# Fitting a two-helix binder to a greasy groove ringed with charge

The site on this target poses a mixed chemical problem. Aromatic and aliphatic side chains offer a water-shy surface, but acidic and basic residues sit close around it, and stretches of loop expose backbone that can hydrogen-bond. A binder has to cover the greasy part, match the charges and satisfy the backbone, all with the same few helical turns.

The target is a UPF0158 family protein from Pseudomonadota; the sequence may be one domain of it. The binder is a 90-residue miniprotein. Every structure and every outcome here is computed, not measured in a lab.

Target sequence: MSSSSSVTKLRYADLLAACEFVSAGGVIDSDAYIDRDTGAIHYVSSEFDFDDELPPDLESSDRYIAVPNKHDLDLGRHLVLSFIDRELPNDYGTVAAFFRKKGAYARFTNFLETRRLLQRWYDFRALRTEEALREWCRDNGIAIVDEASTRE

Starting binder sequence: GLSEEERDRESKRRLTQIFQFYLAIIEKEKEEILADESLSEEEKEREIQEFILNLAGEHPEFFLLLFANVGEELSPRLRRKREYFKRLIQ

Structure prediction before any mutation:
């Protein structure tokens, strides 16, 4: 039996939104789980109510897989420093210092804006996020279905 | 199964819920800042602004949701909250 006919399918945009949701947690818990059988994503928060009726075995069954946090994929501070090492290596120490106090991302984006690098950062971040999520999907038996290829 | 239009509608509904989640995060942090007796009123306002700016910097998708027209059917209460937070960071 070919596993290709039973491969879990997701739209990239839906996975990205779920990853952003789980990554926004902190003061309010956030988790998301992919149903391997249907491709549906269940959003979970202890303090924020969602419409979905949650499966009773969400955390105990191999049917469901937790959506990764950006931290788990090295898409936080590590990614910022990778960008700076590439684009402005002489400023590595300055940018690393931003992360010693709260508000690091506000300082980082302001720093980039004054150097006209903010859009380049957003492009880099988007590319690396997609690469990481697609790799995670391959490692977990998930196929990404792109939304809008009609140029066949 | 769901049509592509039904999937698009579900995805947009989910983005609206996520936006509501970001707003709840901001409200909870705002409540904690306002309750901090060691801060002046000016310091509280600055702390709230800095929190929102940092959240938008860490989560550029939130920034886009805050300033773009997302979740086409936002309730009046959510629209008021969105405008309030937009004012705080502009």

Two binder helices make the interface. In helix 1, F21 lies among the target's F21, I28, S30 and F48, while D8 forms a salt bridge with the target's R11. Helix 2 runs past the target's G103–A106 loop and its E20 and R125. The starting design is the first parent, and each step changes the current parent.

## Helix 2 at the G103–A106 loop, and the face of helix 1

Step 1: What does N54V do, in binder helix 2?

Prediction: N54V is predicted to bind far worse, so the parent stays. In the parent, N54 rests against the target's G103 and its side chain hydrogen-bonds to the backbone of A104, Y105 and A106. With V54 the model finds no pose it trusts. A likely reason is that valine's side chain cannot hydrogen-bond.

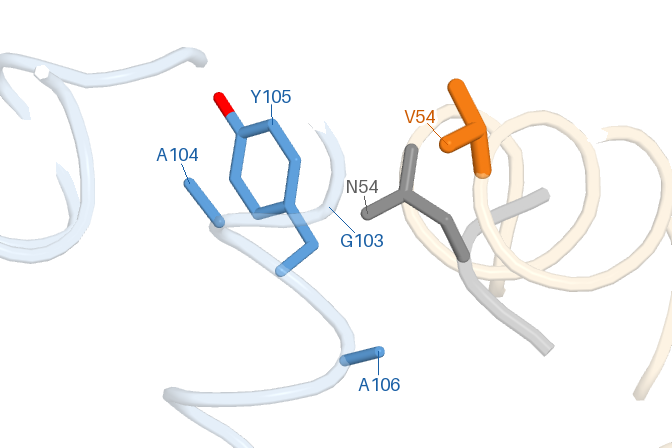
Close-up of N54V, with the old side chain in gray, the new one in orange and target residues G103, A104, Y105 and A106 in blue. The close-ups each come from a single predicted structure, whose polar contacts are dashed; only those that persist from model to model count as bonds in the text.

Step 2: What do S11V + F21R + I25T + K28M do together, all in helix 1?

Prediction: The modelled interaction becomes far weaker, and the parent is kept. Before the change, S11 hydrogen-bonds to the target's D14, F21 sits in its aromatic surroundings, and I25 touches A24 and I28. K28 covers V27 and I28, bonds to the backbone of V27 and forms a salt bridge with the target's E47. No reliable pose remains afterwards. Placing a charged arginine in a greasy setting may contribute, but the four mutations cannot be separated.

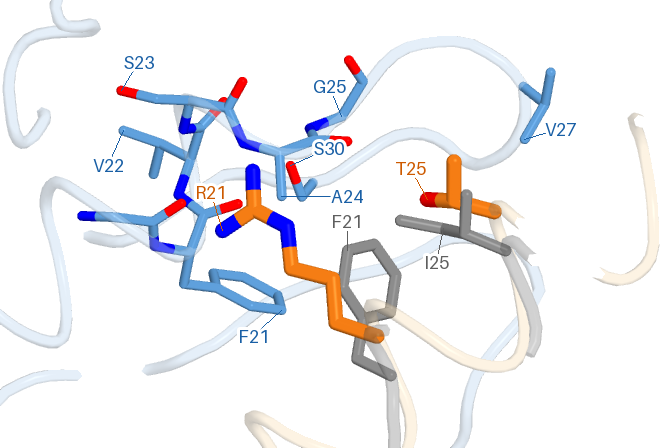
Close-up of F21R and I25T, the variant laid onto the earlier design's pose, with target residues E20, F21, V22, S23, A24, G25, V27 and S30.

Step 3: What does E58V do, in helix 2?

Prediction: This mutation is predicted to bind far worse; the parent is unchanged. E58 lies against the target's Y105, whereas V58 makes only a slight contact with E20. Contacts also disappear in helix 1: R7 with R11, I18 with the target's F21, and the binder's F21 with S30. Valine's smaller side chain may simply leave Y105 uncovered.

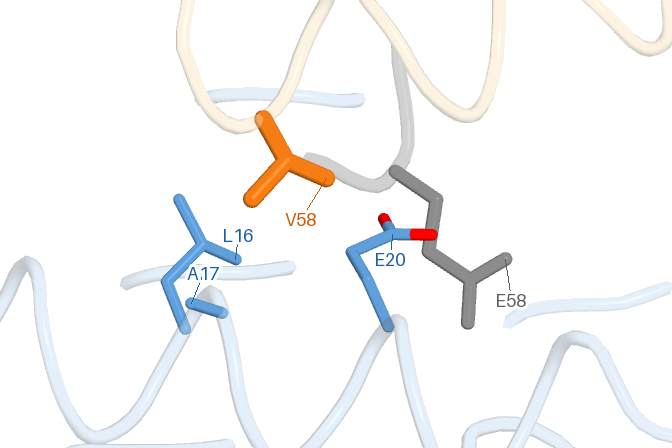
Close-up of E58V, the old binder laid onto the new pose, with target residues L16, A17 and E20.

Step 4: What do I25E + K28L + E47A + E61A do, spread over both helices?

Prediction: Binding is predicted to be far worse, and the parent carries on. I25 and K28 have the contacts described in step 2. The binder's E47 only grazes the target's K102. E61 forms a salt bridge with R125 but also sits near E20, which carries the same charge. The model offers no dependable pose for the variant. One plausible factor is that K28L gives up the charge that pairs with the target's E47, though no single mutation can be blamed.

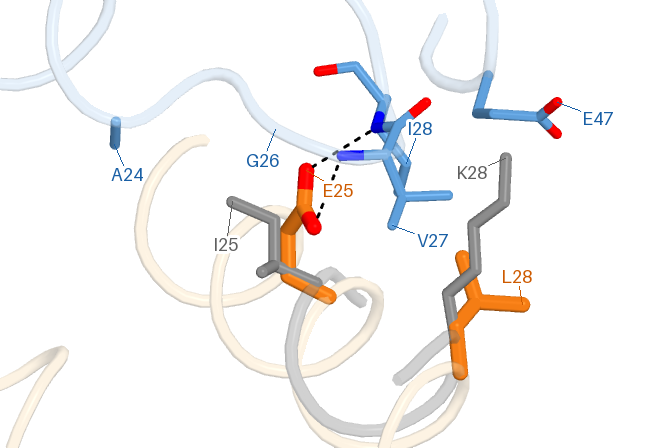
Close-up of K28L and I25E, with target residues A24, G26, V27, I28 and E47.

Step 5: What do D8Q + R14F + Y22K + E61Y do, again across both helices?

Prediction: The modelled interaction is far weaker, so the parent remains. The residues replaced are D8, in its salt bridge with R11; R14, lying on Y43; Y22, against A24; and E61, between E20 and R125. Their replacements have no trustworthy placement. Glutamine is uncharged and cannot keep the salt bridge to R11, which may be part of the cause, but the group hides each mutation's share.

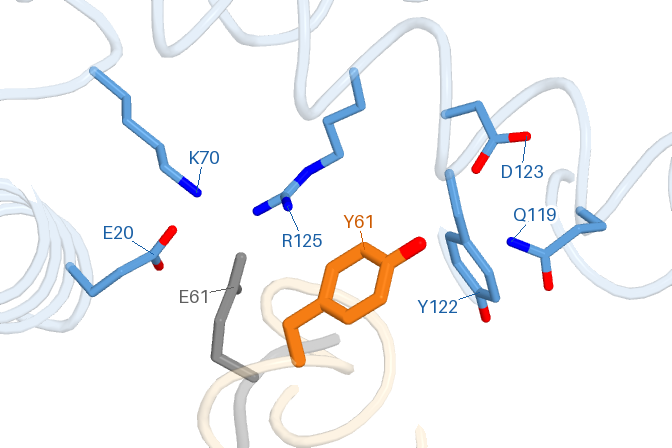
Close-up of E61Y, the variant laid onto the earlier design's pose, with target residues E20, K70, Q119, Y122, D123 and R125.

Step 6: What does N54Y do, back at the G103–A106 loop?

Prediction: N54Y is predicted to bind far worse, and the parent does not change. The same contacts are at stake as in step 1: G103, and the backbone of A104, Y105 and A106. Again the model settles on no convincing pose. Tyrosine does have a polar group, so polarity alone does not seem enough here; its bulk is a likely obstacle.

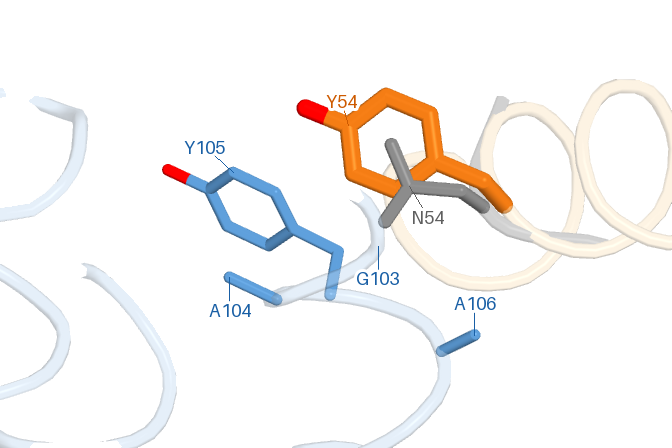
Close-up of N54Y, the variant laid onto the earlier design's pose, with target residues G103, A104, Y105 and A106.

## Helix 2 between E20 and R125, and its surroundings

Step 7: What does E61L do, on its own?

Prediction: E61L is predicted to bind far better and becomes the new parent. The old glutamate has a salt bridge with R125 but sits close to the like-charged E20. L61 gives up that salt bridge and rests against the target's A17 and E20. Nearby, the backbone of G57 gains a hydrogen bond to R125 and P60 trades Y122 for E20, while K28 loses its bond to the backbone of V27. Relief from the repulsion with E20 is a reasonable inference for the gain.

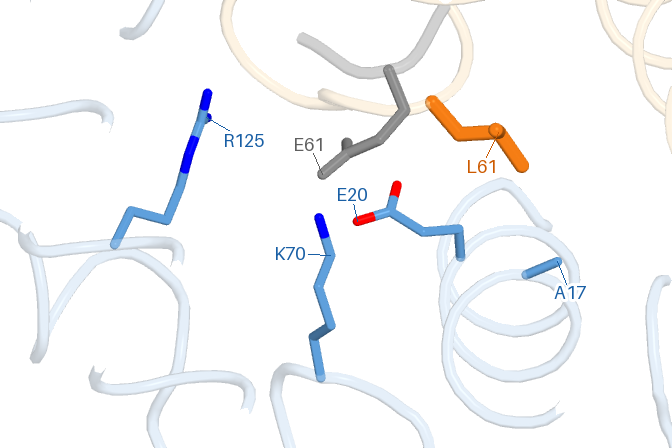
Close-up of E61L, with target residues A17, E20, K70 and R125.

Step 8: What does Y22F do, in helix 1?

Prediction: Binding is predicted to be about the same, so the E61L design remains the parent. Both Y22 and F22 rest against the target's A24, and the backbone of R7 picks up a hydrogen bond to R11. The tyrosine's hydroxyl apparently contributes little, since the ring makes the same contact without it.

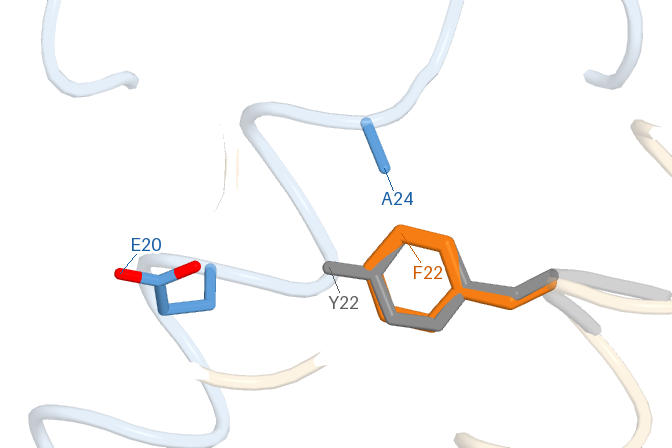
Close-up of Y22F, with target residues E20 and A24.

Step 9: What does G71Y do, in a binder loop?

Prediction: This mutation is predicted to bind worse, and the parent is retained. Neither G71 nor Y71 has a steady contact with the target. Elsewhere, R7 gains a backbone bond to R11, Y22 bonds to the backbone of E20, and E58 forms a salt bridge with K70. Against that, I25 loses A24, G57 loses its backbone bond to R125, and P60 loses E20. These mixed changes do not explain the result.

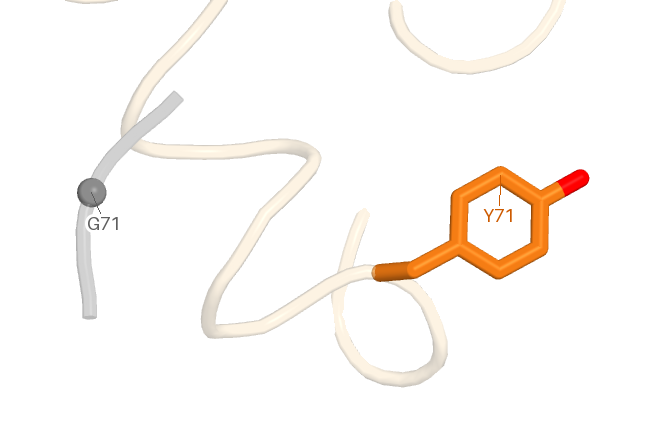
Close-up of G71Y, the old binder laid onto the new pose, with no target residue close enough to be drawn.

Step 10: What do Y22F + N54D + P60E + L64R do together?

Prediction: The combination is predicted to bind better and becomes the new parent. F22 still lies on A24, and D54 keeps every contact of N54, including the bonds to the loop backbone. E60 replaces proline's contacts with E20 and R125 by contact with Y122 and a salt bridge to R125. R64 only skims Y122. L61 loses A17 and E20, while H59 gains a hydrogen bond to E20, the backbone of E58 gains one to R125, and E50 reaches G103. The new opposite-charge pairing at R125 may help, but the gain belongs to the group; only Y22F has been tried alone, with little effect.

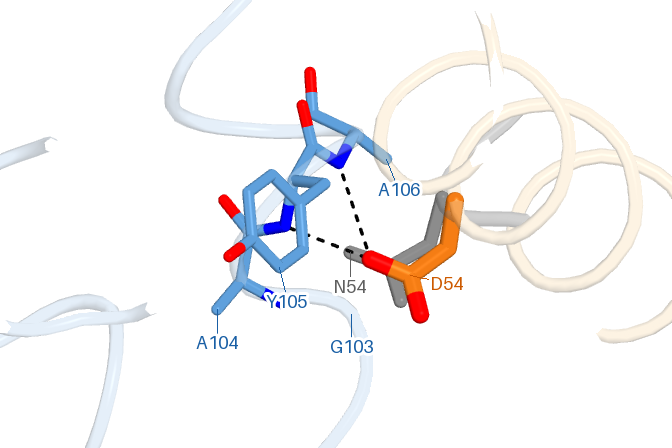
Close-up of N54D, with target residues G103, A104, Y105 and A106.

## The start of helix 1, near R11 and D14

Step 11: What does R7Y do?

Prediction: The modelled interaction is essentially unchanged, and the parent from step 10 stays. Both R7 and Y7 lie against the target's R11. Either side chain is probably large enough to cover it.

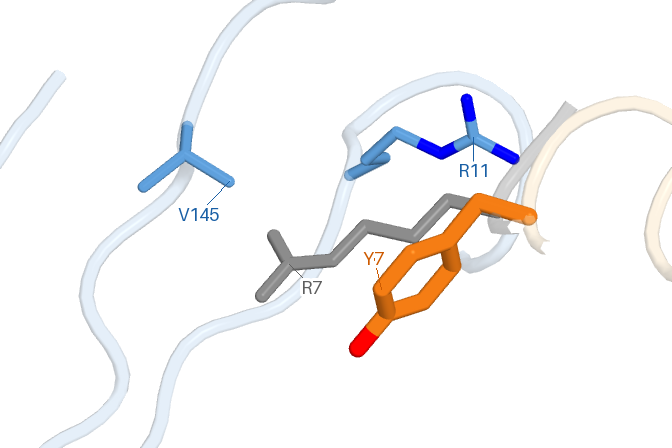
Close-up of R7Y, with target residues R11 and V145.

Step 12: What does S11T do?

Prediction: Little changes in predicted binding, so the parent is kept. T11 retains the hydrogen bond to D14 and adds one to R11, while R14 gains a bond to the backbone of I41. Serine and threonine both carry a hydroxyl, which likely explains why the swap is tolerated.

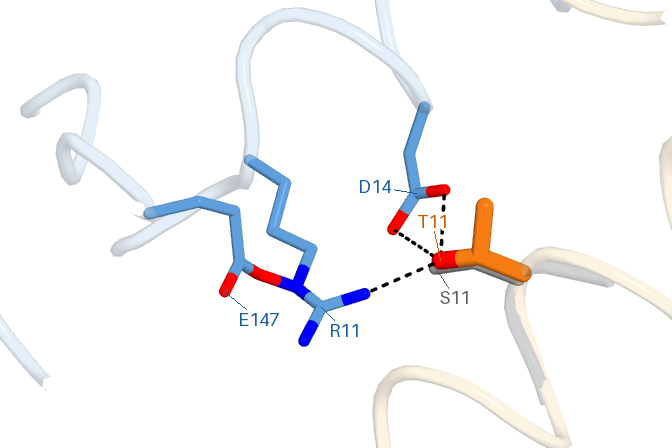
Close-up of S11T, with target residues R11, D14 and E147.

## The G57 turn of helix 2

Step 13: What does G57A do?

Prediction: Predicted binding is about level with the parent, which remains in place. The backbone bond to R125 survives, and A57 adds contact with Y105 and T109. R64 now rests on Y122, and the backbone of I89 bonds to it. In exchange, E50 loses G103 and its salt bridge with R107, and D54 loses Y105. Gains and losses may roughly cancel.

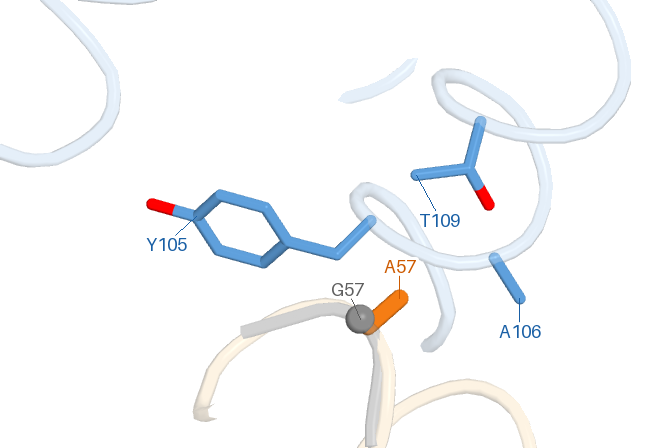
Close-up of G57A, with target residues Y105, A106 and T109.

## The greasy face of helix 1

Step 14: What does F21M do?

Prediction: F21M is predicted to bind about as well as the parent, which is not replaced. M21 still touches the target's F21, I28, F48 and F50, losing only S30. Around it, Q20 loses F48, I25 loses I28 and K28 loses V27, while R14 bonds to the backbone of I41. Methionine is also nonpolar, so it suits this greasy surface without an aromatic ring.

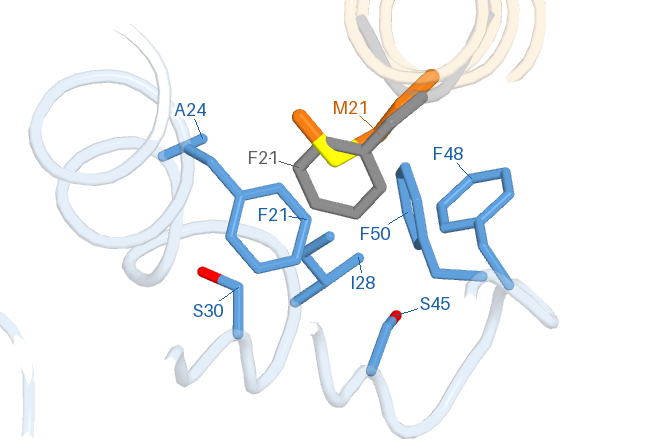
Close-up of F21M, with target residues F21, A24, I28, S30, S45, F48 and F50.

Step 15: What do I18K + F21E + A24F + A68W do together?

Prediction: The variant is predicted to bind far worse, and the parent stands. K18 loses A17 and Y43, though it bonds to S30 and the backbone of the target's F21. E21 keeps I28 and F48 and bonds to S45, but loses the target's F21, S30 and F50. F24 exchanges F48 for I28 and E47; neither A68 nor W68 has a steady contact. Also gone are the bonds from S11 to D14 and from Q17 to the backbone of F50, and the salt bridge from K28 to E47. Putting charge into a greasy patch is a likely cost, but the mutations are not isolated.

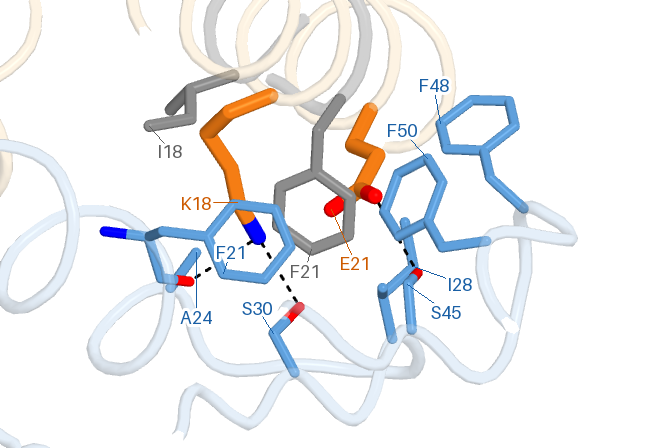
Close-up of F21E and I18K, with target residues F21, A24, I28, S30, S45, F48 and F50.

## The whole interface

The overall best is the step 10 design: the starting binder with Y22F + N54D + P60E + E61L + L64R. It is predicted to bind far better than the start.

Final binder sequence: GLSEEERDRESKRRLTQIFQFFLAIIEKEKEEILADESLSEEEKEREIQEFILDLAGEHELFFRLLFANVGEELSPRLRRKREYFKRLIQ

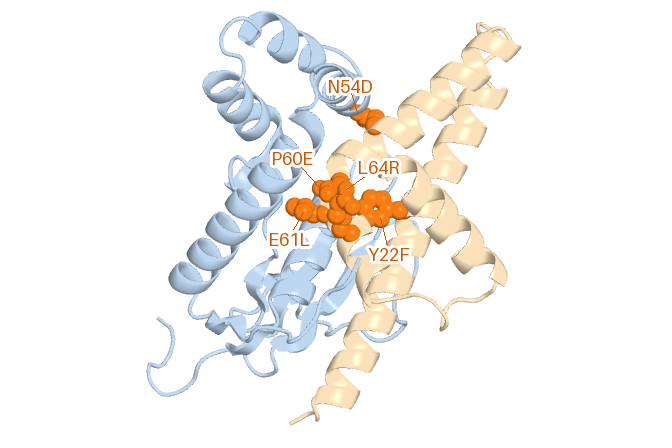
The whole final complex, target in pale blue and binder in pale orange, with the side chains that differ from the start shown as orange spheres.

## What this target wants from a binder

At binder position 54, the predictions favor a compact polar side chain that can bond to the backbone of A104–A106. Asparagine and aspartate both make these contacts, although aspartate was tried only within a group; valine and tyrosine each fail alone in the model. Position 58 favors glutamate over valine, beside Y105.

Near E20, the clearest single lesson is to avoid another acid at position 61, where leucine is strongly favored over glutamate. A glutamate at position 60, facing R125, looks promising but arrived with other mutations.

On helix 1, position 21 favors a nonpolar side chain, phenylalanine or methionine, against F21, I28, F48 and F50. Charged replacements there appear only in groups that fare far worse, so they are best avoided with some doubt. The same caution covers I18, I25 and K28, and the pairing of D8 with R11. Position 11 accepts serine or threonine, position 7 arginine or tyrosine, position 22 tyrosine or phenylalanine, and position 57 glycine or alanine. Finally, G71 is better left alone in the model, even though its contacts do not say why.